# Changing a minibinder against a YbaB/EbfC family protein

The starting design is a 94-residue minibinder that lays a four-stranded sheet against helices of its target, a YbaB/EbfC family DNA-binding protein from Pseudonocardiaceae. All structures and effects on binding here are computed predictions, not laboratory measurements.

Target sequence: MDLDDLENMVDDWDRSAQRQLAGFQAMGEQVQQLSARGEAEQGAVVVTVGPNGIPTDVSMTAKVRQLSPEQIAAAVLTAMRAAQAEYSRRLGEIMAETVGPDDPVTRHVVAEAQKTFPAPEPEAAPPPATEPEDPDDFSGNSWLEKDR

Starting design: SKVLDPERLREIFGDELSPEARREMVDLLYERYGDLLEELLSDEDAIIAGEPPPDGAATITIFNPNNMEVALFDFVRRNGELSVRVHAVRFPHR

In silico complex, binder last:
Amino acid sequence: MDLDDLENMVDDWDRSAQRQLAGFQAMGEQVQQLSARGEAEQGAVVVTVGPNGIPTDVSMTAKVRQLSPEQIAAAVLTAMRAAQAEYSRRLGEIMAETVGPDDPVTRHVVAEAQKTFPAPEPEAAPPPATEPEDPDDFSGNSWLEKDR
Amino acid sequence: SKVLDPERLREIFGDELSPEARREMVDLLYERYGDLLEELLSDEDAIIAGEPPPDGAATITIFNPNNMEVALFDFVRRNGELSVRVHAVRFPHR
């Protein structure tokens, strides 16, 4: 029931709103299980983040025996930032597929992920352990590197 | 919590809306949907976005990724009077 004829003259608007809402519902279903990983020290330290980007796991390999305590602490922070950046990037991908790449909310999420992508210092050594083995999207469009 | 104010609408719509229209929109939103707005904008991660109006109609979408709630607000001006409608949904999340 299109609710009354007062809405008939804006039928196209109502259909667009319903499609947008359906997109967000689909996004919500996919995001429920979203998690992301980040690593540091060539995979010696891996942090996993779950919903909302909250860290849920930290794992280390025997390689950490070659690191000082200070290096381990820094590696955990680096891996955590990388995991949170990956989470944001994946959220943007999900939103592009569900809500739509041109939706203003999707564009905002993608832009924010690009701004938070790199840790401040890693320009000399970004966490490159996974040297873009994500050929599926490489949303690493150049603007992903821009701060503004 | 995040705030929706006329400056935010200026960032979204630029010159498409006059300063008076932006203020009118914010006032109408809080008058009609103040409790919903406070829920949607309960933290700084909330996203406020919109599309420029194509004929005097404007949309604002607010999405809170932490509580997985979205609202679409559509504004229409008719006979000089501004009105707004909402479609909102909250979906499952952890």
């Amino acid at each position: 029931m299109d609710l009354d004829d007062l809405e008939n003259m804006v039928d196209d608007w109502d259909r667009s709103a319903q499609r947008q809402l359906a997109g967000f519902q689909a996004m919500g279903e996919q995001v429920q299980q979203l998690s992301a990983r980040g690593e540091a020290e060539q995979g010696a330290v891996v942090v996993t983040v779950g919903p909302n980007g909250i860290p849920t796991d930290v794992s280390m390999t025997a390689k950490v025996r070659q690191l000082s305590p200070e290096q381990i602490a820094a590696a955990v922070l680096t891996a955590m930032r990388a995991a949170q950046a990956e989470y944001s990037r994946r959220l943007g991908e999900i939103m592009a597929e569900t809500v739509g790449p041109d939706d203003p909310v999707t564009r905002h999420v993608v832009a924010e992920a690009q701004k938070t992508f790199p840790a401040p210092e890693p320009e000399a050594a970004p966490p490159p352990a996974t040297e873009p083995e994500d050929p599926d999207d490489f949303s690493g469009n150049s603007w992903l590197e821009k701060d503004r | 919590s995040k705030v929706l104010d006329p400056e935010r609408l200026r960032e979204i719509f630029g010159d498409e809306l006059s300063p008076e229209a932006r203020r009118e929109m914010v006032d109408l939103l809080y008058e009609r949907y103040g409790d919903l707005l406070e829920e949607l904008l309960s933290d700084e991660d909330a996203i406020i976005a919109g599309e420029p109006p194509p004929d005097g109609a404007a949309t604002i979408t607010i999405f809170n990724p932490n509580n997985m709630e979205v609202a679409l607000f559509d504004f229409v001006r008719r006979n000089g009077e501004l009105s707004v409608r909402v479609h909102a949904v909250r979906f499952p999340h952890r």

The binder's first strand lies over target Pro104, Val105 and His108. On the second, binder Thr61 hydrogen-bonds to target Gln20, and binder Phe63 rests against target Phe24, Met27 and Val105. The third and fourth follow the target helix from Trp13 to Gly28. Each mutant is made from, and compared with, the working design, meaning the best so far.

## 1. Val70Phe

Which way does affinity move with Val70Phe? Sharply downward, by prediction. Valine on the binder's third strand sits against target Phe24, whereas the mutant yields no reliable bound arrangement. An aromatic ring may be too bulky for this spot, and the starting design is kept.

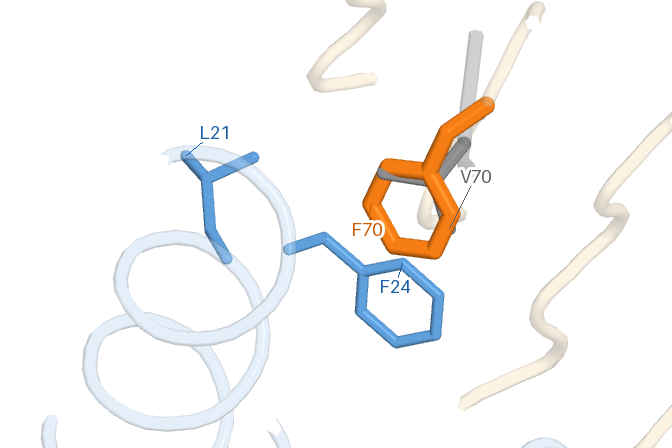
Val70Phe is shown near target Leu21 and Phe24, with the old side chain gray, the new one orange and target residues blue. Dashes in these pictures mark polar contacts in a single prediction; the text counts only contacts that most of the models share.

## 2. Asn66Leu

Would you expect Asn66Leu to destabilise the complex? Yes, the complex is likely destabilised. The binder's loop asparagine only grazes target Asn52, while the leucine forms a backbone hydrogen bond to it. The binder shifts and picks up contacts with target Trp13 and Gln32. These gains leave the setback unexplained.

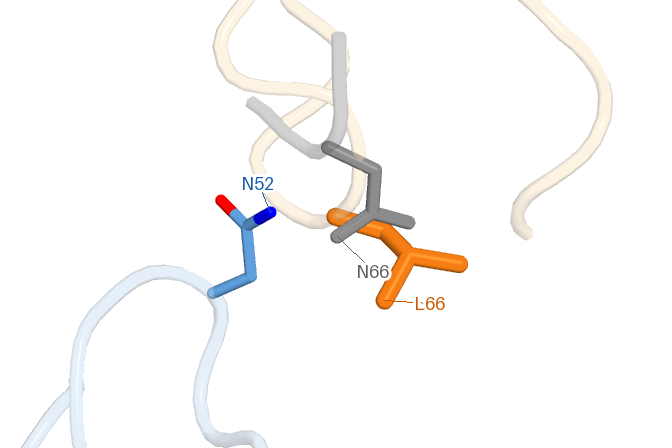
Asn66Leu is shown beside target Asn52.

## 3. Val70Met and His93Asn

Do Val70Met and His93Asn improve, impair or maintain binding? They likely impair it severely. Binder Val70 originally meets target Phe24, and loop residue His93 just brushes target Gln32; the mutant cannot be placed with confidence. A second larger residue faring poorly at position 70 suggests limited room, though the loop change may contribute.

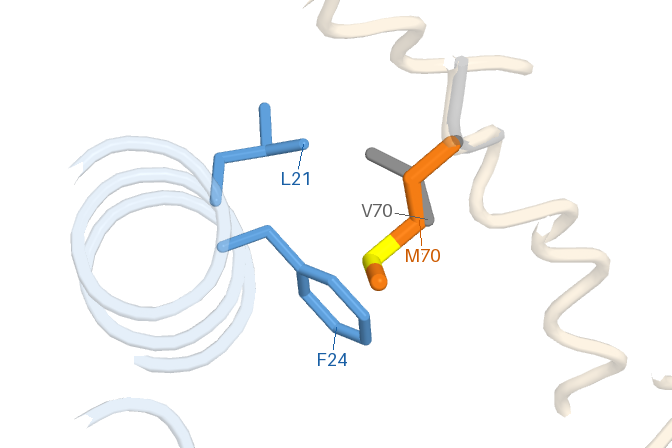
Val70Met, laid onto the earlier design's pose, is shown with target Leu21 and Phe24.

## 4. Arg94Leu

Could you tell me whether Arg94Leu improves affinity? No, predicted affinity drops steeply. The binder's terminal arginine skims target Gln32 and Pro51, and leucine settles onto Pro51. The binder moves, gaining contacts with target Trp13 and Gln32, but its Phe63 leaves target Phe24 and its Phe91 leaves target Gln25. New packing at the edge seems a poor trade for these aromatic contacts.

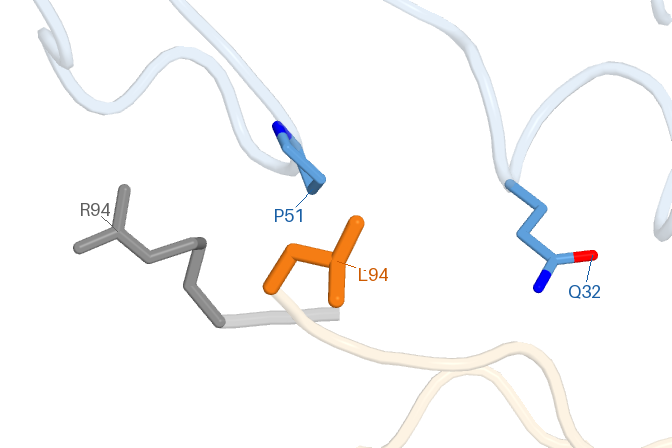
Arg94Leu is shown with target Gln32 and Pro51, the old binder laid onto the new pose.

## 5. Phe63Ile and Pro92Leu

Is the mutant with Phe63Ile and Pro92Leu a stronger binder than the working design? No, it is predicted to be far weaker. Binder Phe63 spans target Phe24, Met27 and Val105, while loop residue Pro92 lies at the fringe, near target Gly28 and Gln32. No dependable complex emerges after the changes. Losing the broad ring is a plausible cause, but is not tested alone.

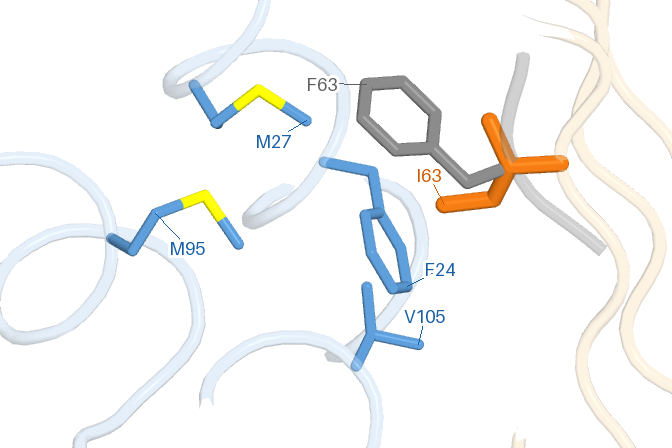
Phe63Ile is shown among target Phe24, Met27, Met95 and Val105.

## 6. Asp74Leu and Pro92Gly

What do Asp74Leu and Pro92Gly mean for binding? Predicted binding is enhanced. On the binder's third strand, aspartate touches only target Trp13, whereas leucine reaches both Val10 and Trp13. Gly92 makes no lasting contact where proline made only faint ones.

The binder shifts: its Asp55, Ala57 and Val76 meet target Met1, Met9 and Leu6, respectively, while its Arg85 leaves target Trp13. A nonpolar side chain probably suits this greasy patch better than a charge, although glycine's flexibility could also help. Both changes enter the working design.

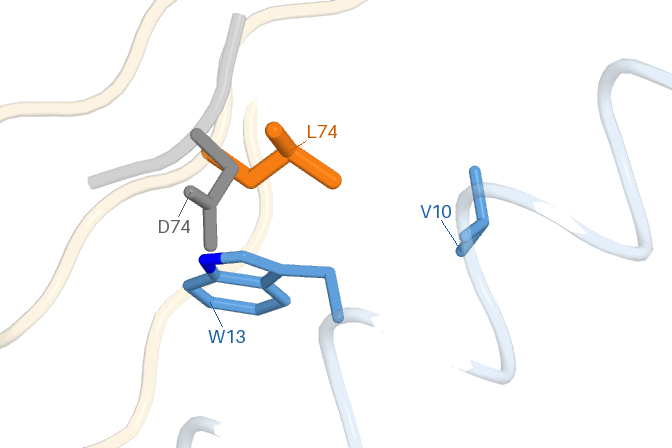
Asp74Leu is shown against target Val10 and Trp13.

## 7. Leu72Thr

In which direction does Leu72Thr take affinity? Upward, according to the prediction. Leucine on the binder's third strand contacts target Trp13, Ala17, Gln20 and Leu21. Threonine keeps Ala17 and hydrogen-bonds to Gln20.

As the binder resettles, its Thr61 regains a hydrogen bond to target Gln20, its Val70 reaches target Leu21 and its Val76 reaches target Met9, though its Asp55 lets go of target Met1. A small polar residue seems to satisfy the glutamine's amide while letting neighbours approach. Thr72 joins the working design.

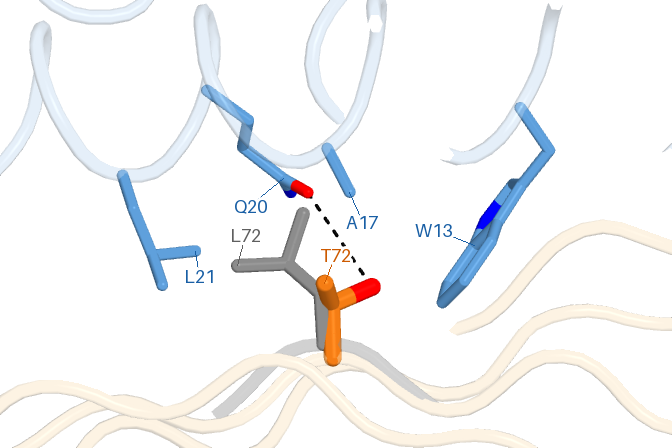
Leu72Thr is shown with target Trp13, Ala17, Gln20 and Leu21.

## 8. Thr72Ile

Should Thr72Ile be expected to destabilise the complex? Yes, it likely does. Isoleucine touches the same target residues that leucine did, but cannot hydrogen-bond to target Gln20. Binder Val70 also loses target Leu21, and binder Val89 loses target Gln25. Since isoleucine and threonine both branch near the backbone, threonine's advantage probably lies in its hydroxyl or smaller size.

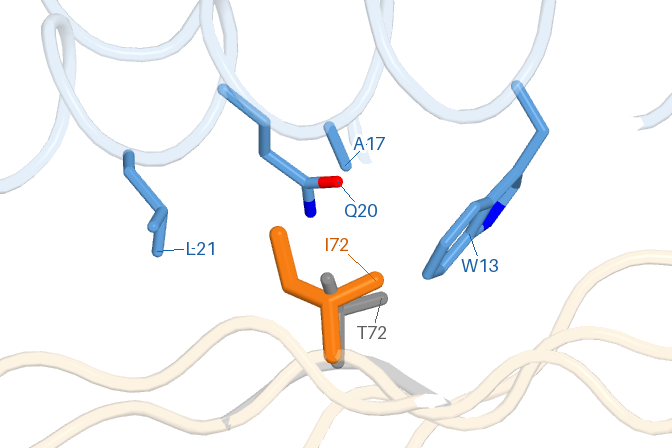
Thr72Ile is shown with target Trp13, Ala17, Gln20 and Leu21.

## 9. Phe63Leu and Val76Asn

Is binding improved, impaired or maintained by Phe63Leu with Val76Asn? It is likely much impaired. The changes remove the binder's ring from target Phe24, Met27 and Val105, and make polar the residue facing target Leu6 and Met9. The mutant finds no convincing position on the target. Either disruption of nonpolar packing could be responsible.

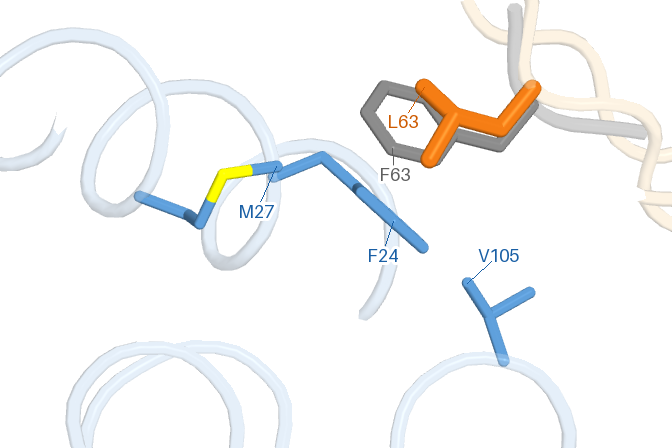
Phe63Leu is shown among target Phe24, Met27 and Val105.

## 10. Thr61Tyr

Might Thr61Tyr raise affinity? No, computed affinity falls a long way. Threonine on the binder's second strand hydrogen-bonds to target Gln20 and touches target Val105; tyrosine touches both without the bond. The binder shifts, and although its Phe63 gains target Val109, its Ile47 loses target Val105, its Val70 loses target Leu21, and its Thr72 no longer bonds to Gln20. The large ring appears to disturb a close fit.

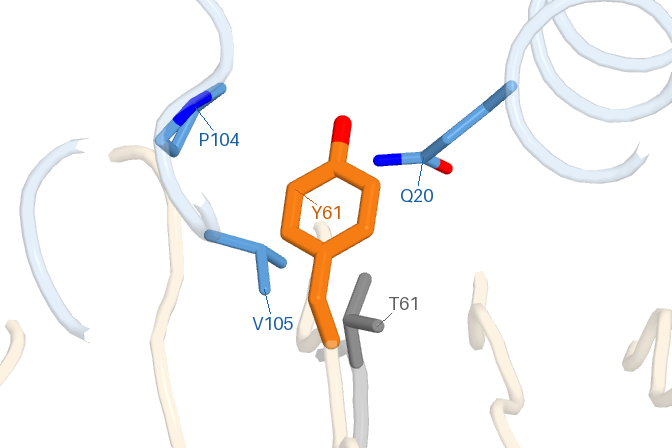
Thr61Tyr is shown with target Gln20, Pro104 and Val105.

## 11. Thr61Glu and Val76Ala

Does the mutant with Thr61Glu and Val76Ala bind more strongly than the working design? No, far more weakly in the model. Binder Glu61 still touches target Val105, but brings a negative charge close to target Asp103, and both it and binder Thr72 lack the hydrogen bond to target Gln20. Binder Ala49 loses Val105, while Ala76 gives up valine's hold on target Leu6 and Met9. Repulsion and lost packing may both matter.

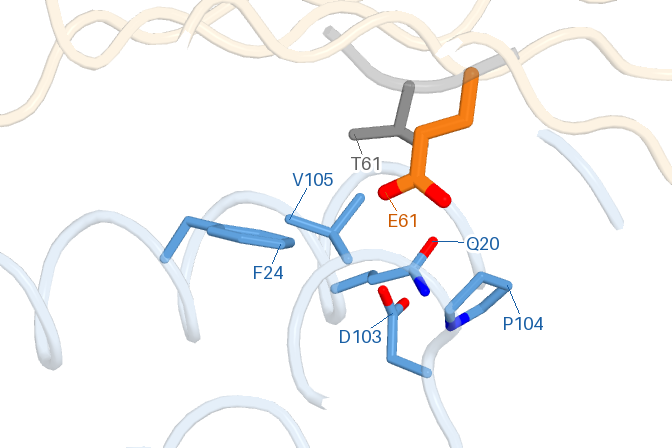
Thr61Glu is shown with target Gln20, Phe24, Asp103, Pro104 and Val105.

## 12. Thr61Gln and Val89Leu

What is the consequence of Thr61Gln with Val89Leu? Predicted binding is greatly reduced. Binder Gln61 keeps the hydrogen bond to target Gln20 but loses target Val105. On the binder's fourth strand, Leu89 meets target Leu21 and Gln25, as valine did. Binder Ala49, Glu51 and Phe63 part from target Val105, Pro104 and Met27, respectively. Keeping the bond is apparently not enough, perhaps because one or both longer side chains crowd the interface.

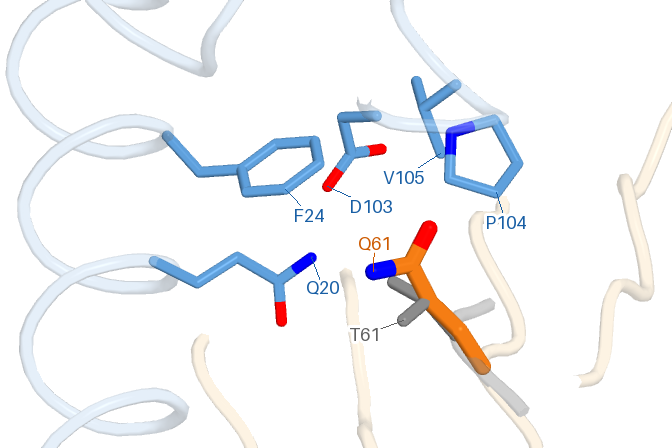
Thr61Gln is shown with target Gln20, Phe24, Asp103, Pro104 and Val105.

## 13. Gly50Phe and Val89Phe

Where does affinity go with Gly50Phe and Val89Phe? Far downward, by prediction. Glycine on the binder's first strand grazes target Pro104, and its replacement finds no consistent partner. Binder Phe89 retains valine's contacts with target Leu21 and Gln25. The binder shifts, possibly to accommodate the added bulk, but the contacts do not explain so large a decline.

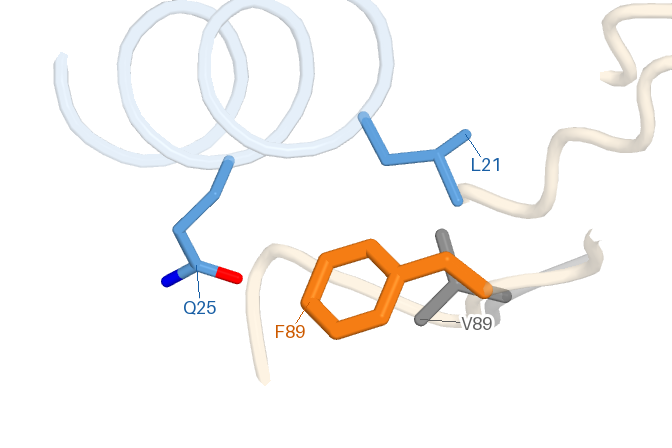
Val89Phe is shown beside target Leu21 and Gln25.

## 14. Thr61Glu and Gly92Phe

Would Thr61Glu with Gly92Phe destabilise the complex? Yes, and likely by a wide margin. Binder Glu61 this time preserves threonine's links to target Gln20 and Val105, but again approaches the like charge of target Asp103. Binder Phe92, like glycine, hardly reaches target Gln32. Binder Ala49 and Glu51 lose target Val105 and Pro104, and binder Thr72 loses its bond to Gln20. The recurring losses cast suspicion on glutamate, although it is never tested alone.

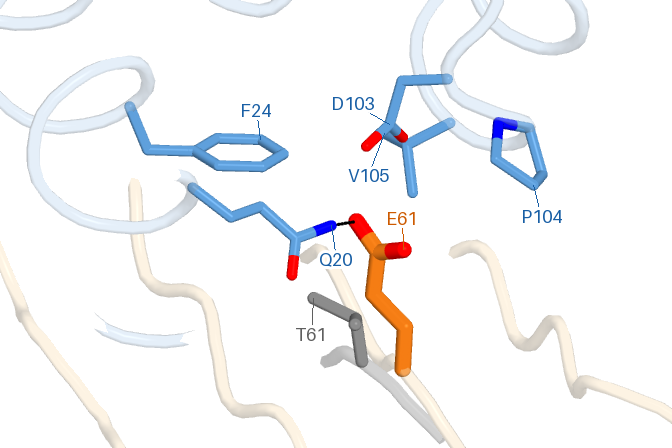
Thr61Glu, here from the mutant with Gly92Phe, is shown with target Gln20, Phe24, Asp103, Pro104 and Val105.

## 15. Thr59Asp

Does Thr59Asp improve, impair or maintain binding? It likely maintains it. Threonine on the binder's second strand only brushes target Trp13, whereas aspartate hydrogen-bonds to it. The cost of drawing a charged group out of water may offset the new bond. The working design keeps Thr59.

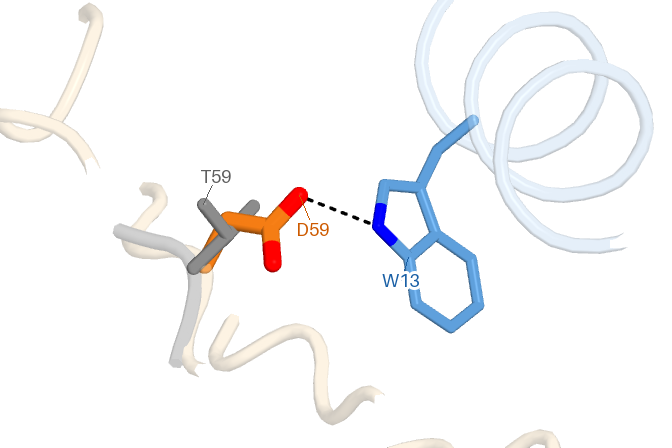
Thr59Asp is shown beside target Trp13.

## 16. Arg85Glu

Can you say whether Arg85Glu improves affinity? No, predicted affinity is about steady. Arginine on the binder's fourth strand lies against target Val10 and Trp13 and forms a salt bridge with target Asp14. Glutamate retains only Trp13. The bridge seems to contribute little, perhaps because water competes for the charges. Arg85 stays.

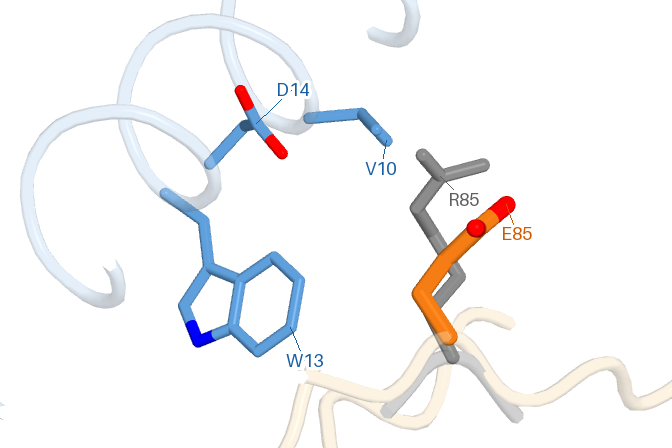
Arg85Glu is shown with target Val10, Trp13 and Asp14.

## 17. Ala57Leu and Arg78Val

Do Ala57Leu and Arg78Val make a stronger binder than the working design? No, a roughly equivalent one in the model. Leucine in the binder's loop contacts target Met9, as alanine did. On the third strand, arginine lies against target Leu3 and Leu6, while valine scarcely reaches Leu6. The binder shifts, and its Val76 leaves Met9. This end of the interface may be forgiving, or the effects may cancel. Neither change is kept.

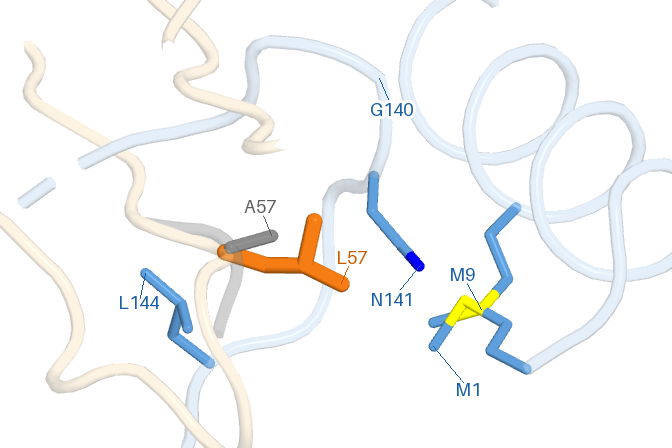
Ala57Leu is shown with target Met1, Met9, Gly140, Asn141 and Leu144, the old binder laid onto the new pose.

## 18. Phe73Gln

How does Phe73Gln affect binding? Predicted binding is essentially unaltered. Either side chain on the binder's third strand makes only glancing contact with target Trp13. Binder Arg85 gains packing against target Asp14, and binder His87 loses target Gln18. Lying between the target-facing positions 72 and 74, this side chain probably points away. Phe73 remains.

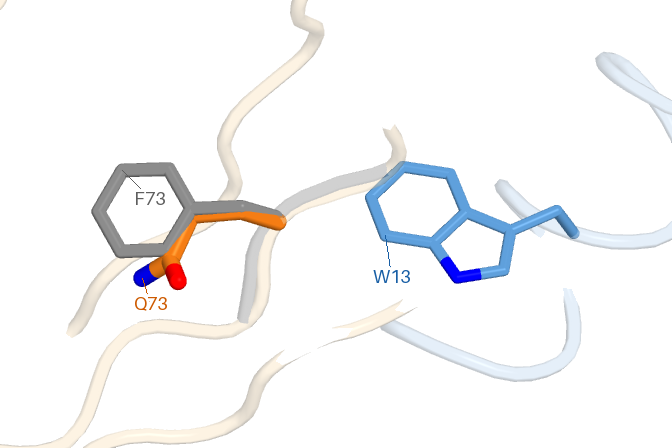
Phe73Gln is shown near target Trp13.

## What this target wants

The best design overall is mutant 7, carrying Leu72Thr, Asp74Leu and Pro92Gly. It has a confidently modelled interface and is predicted to bind far better than the starting design.

Final design: SKVLDPERLREIFGDELSPEARREMVDLLYERYGDLLEELLSDEDAIIAGEPPPDGAATITIFNPNNMEVATFLFVRRNGELSVRVHAVRFGHR

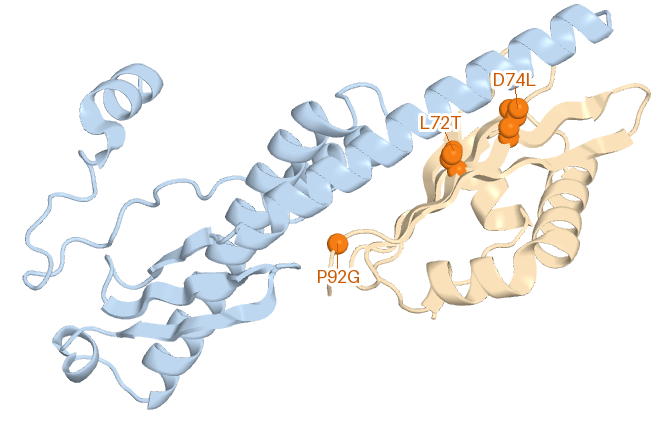
The final complex is shown with the target pale blue, the binder pale orange and side chains that differ from the start as orange spheres.

The predictions favor small polar residues facing target Gln20: threonines at binder positions 61 and 72, each forming a hydrogen bond. Around them, they favor nonpolar side chains of fitting size. Binder Val70 covers target Leu21 and Phe24, and binder Ile47 and Ala49 cover target Val105. Binder Phe63 bridges target Phe24, Met27 and Val105, Leu74 meets target Val10 and Trp13, Val76 meets target Leu6 and Met9, and Val89 meets target Leu21 and Gln25, although the evidence for these four comes from paired changes. Binder positions 59, 73 and 85 tolerate the substitutions tried.

The predictions argue against extra bulk at binder positions 61 and 70, larger nonpolar residues at 72, and leucine at 66 or 94. Less firmly, they discourage negative charge near target Asp103, enlarging binder Val89 and removing the ring of binder Phe63. Throughout, they favor preserving the sheet's close fit over adding an isolated contact.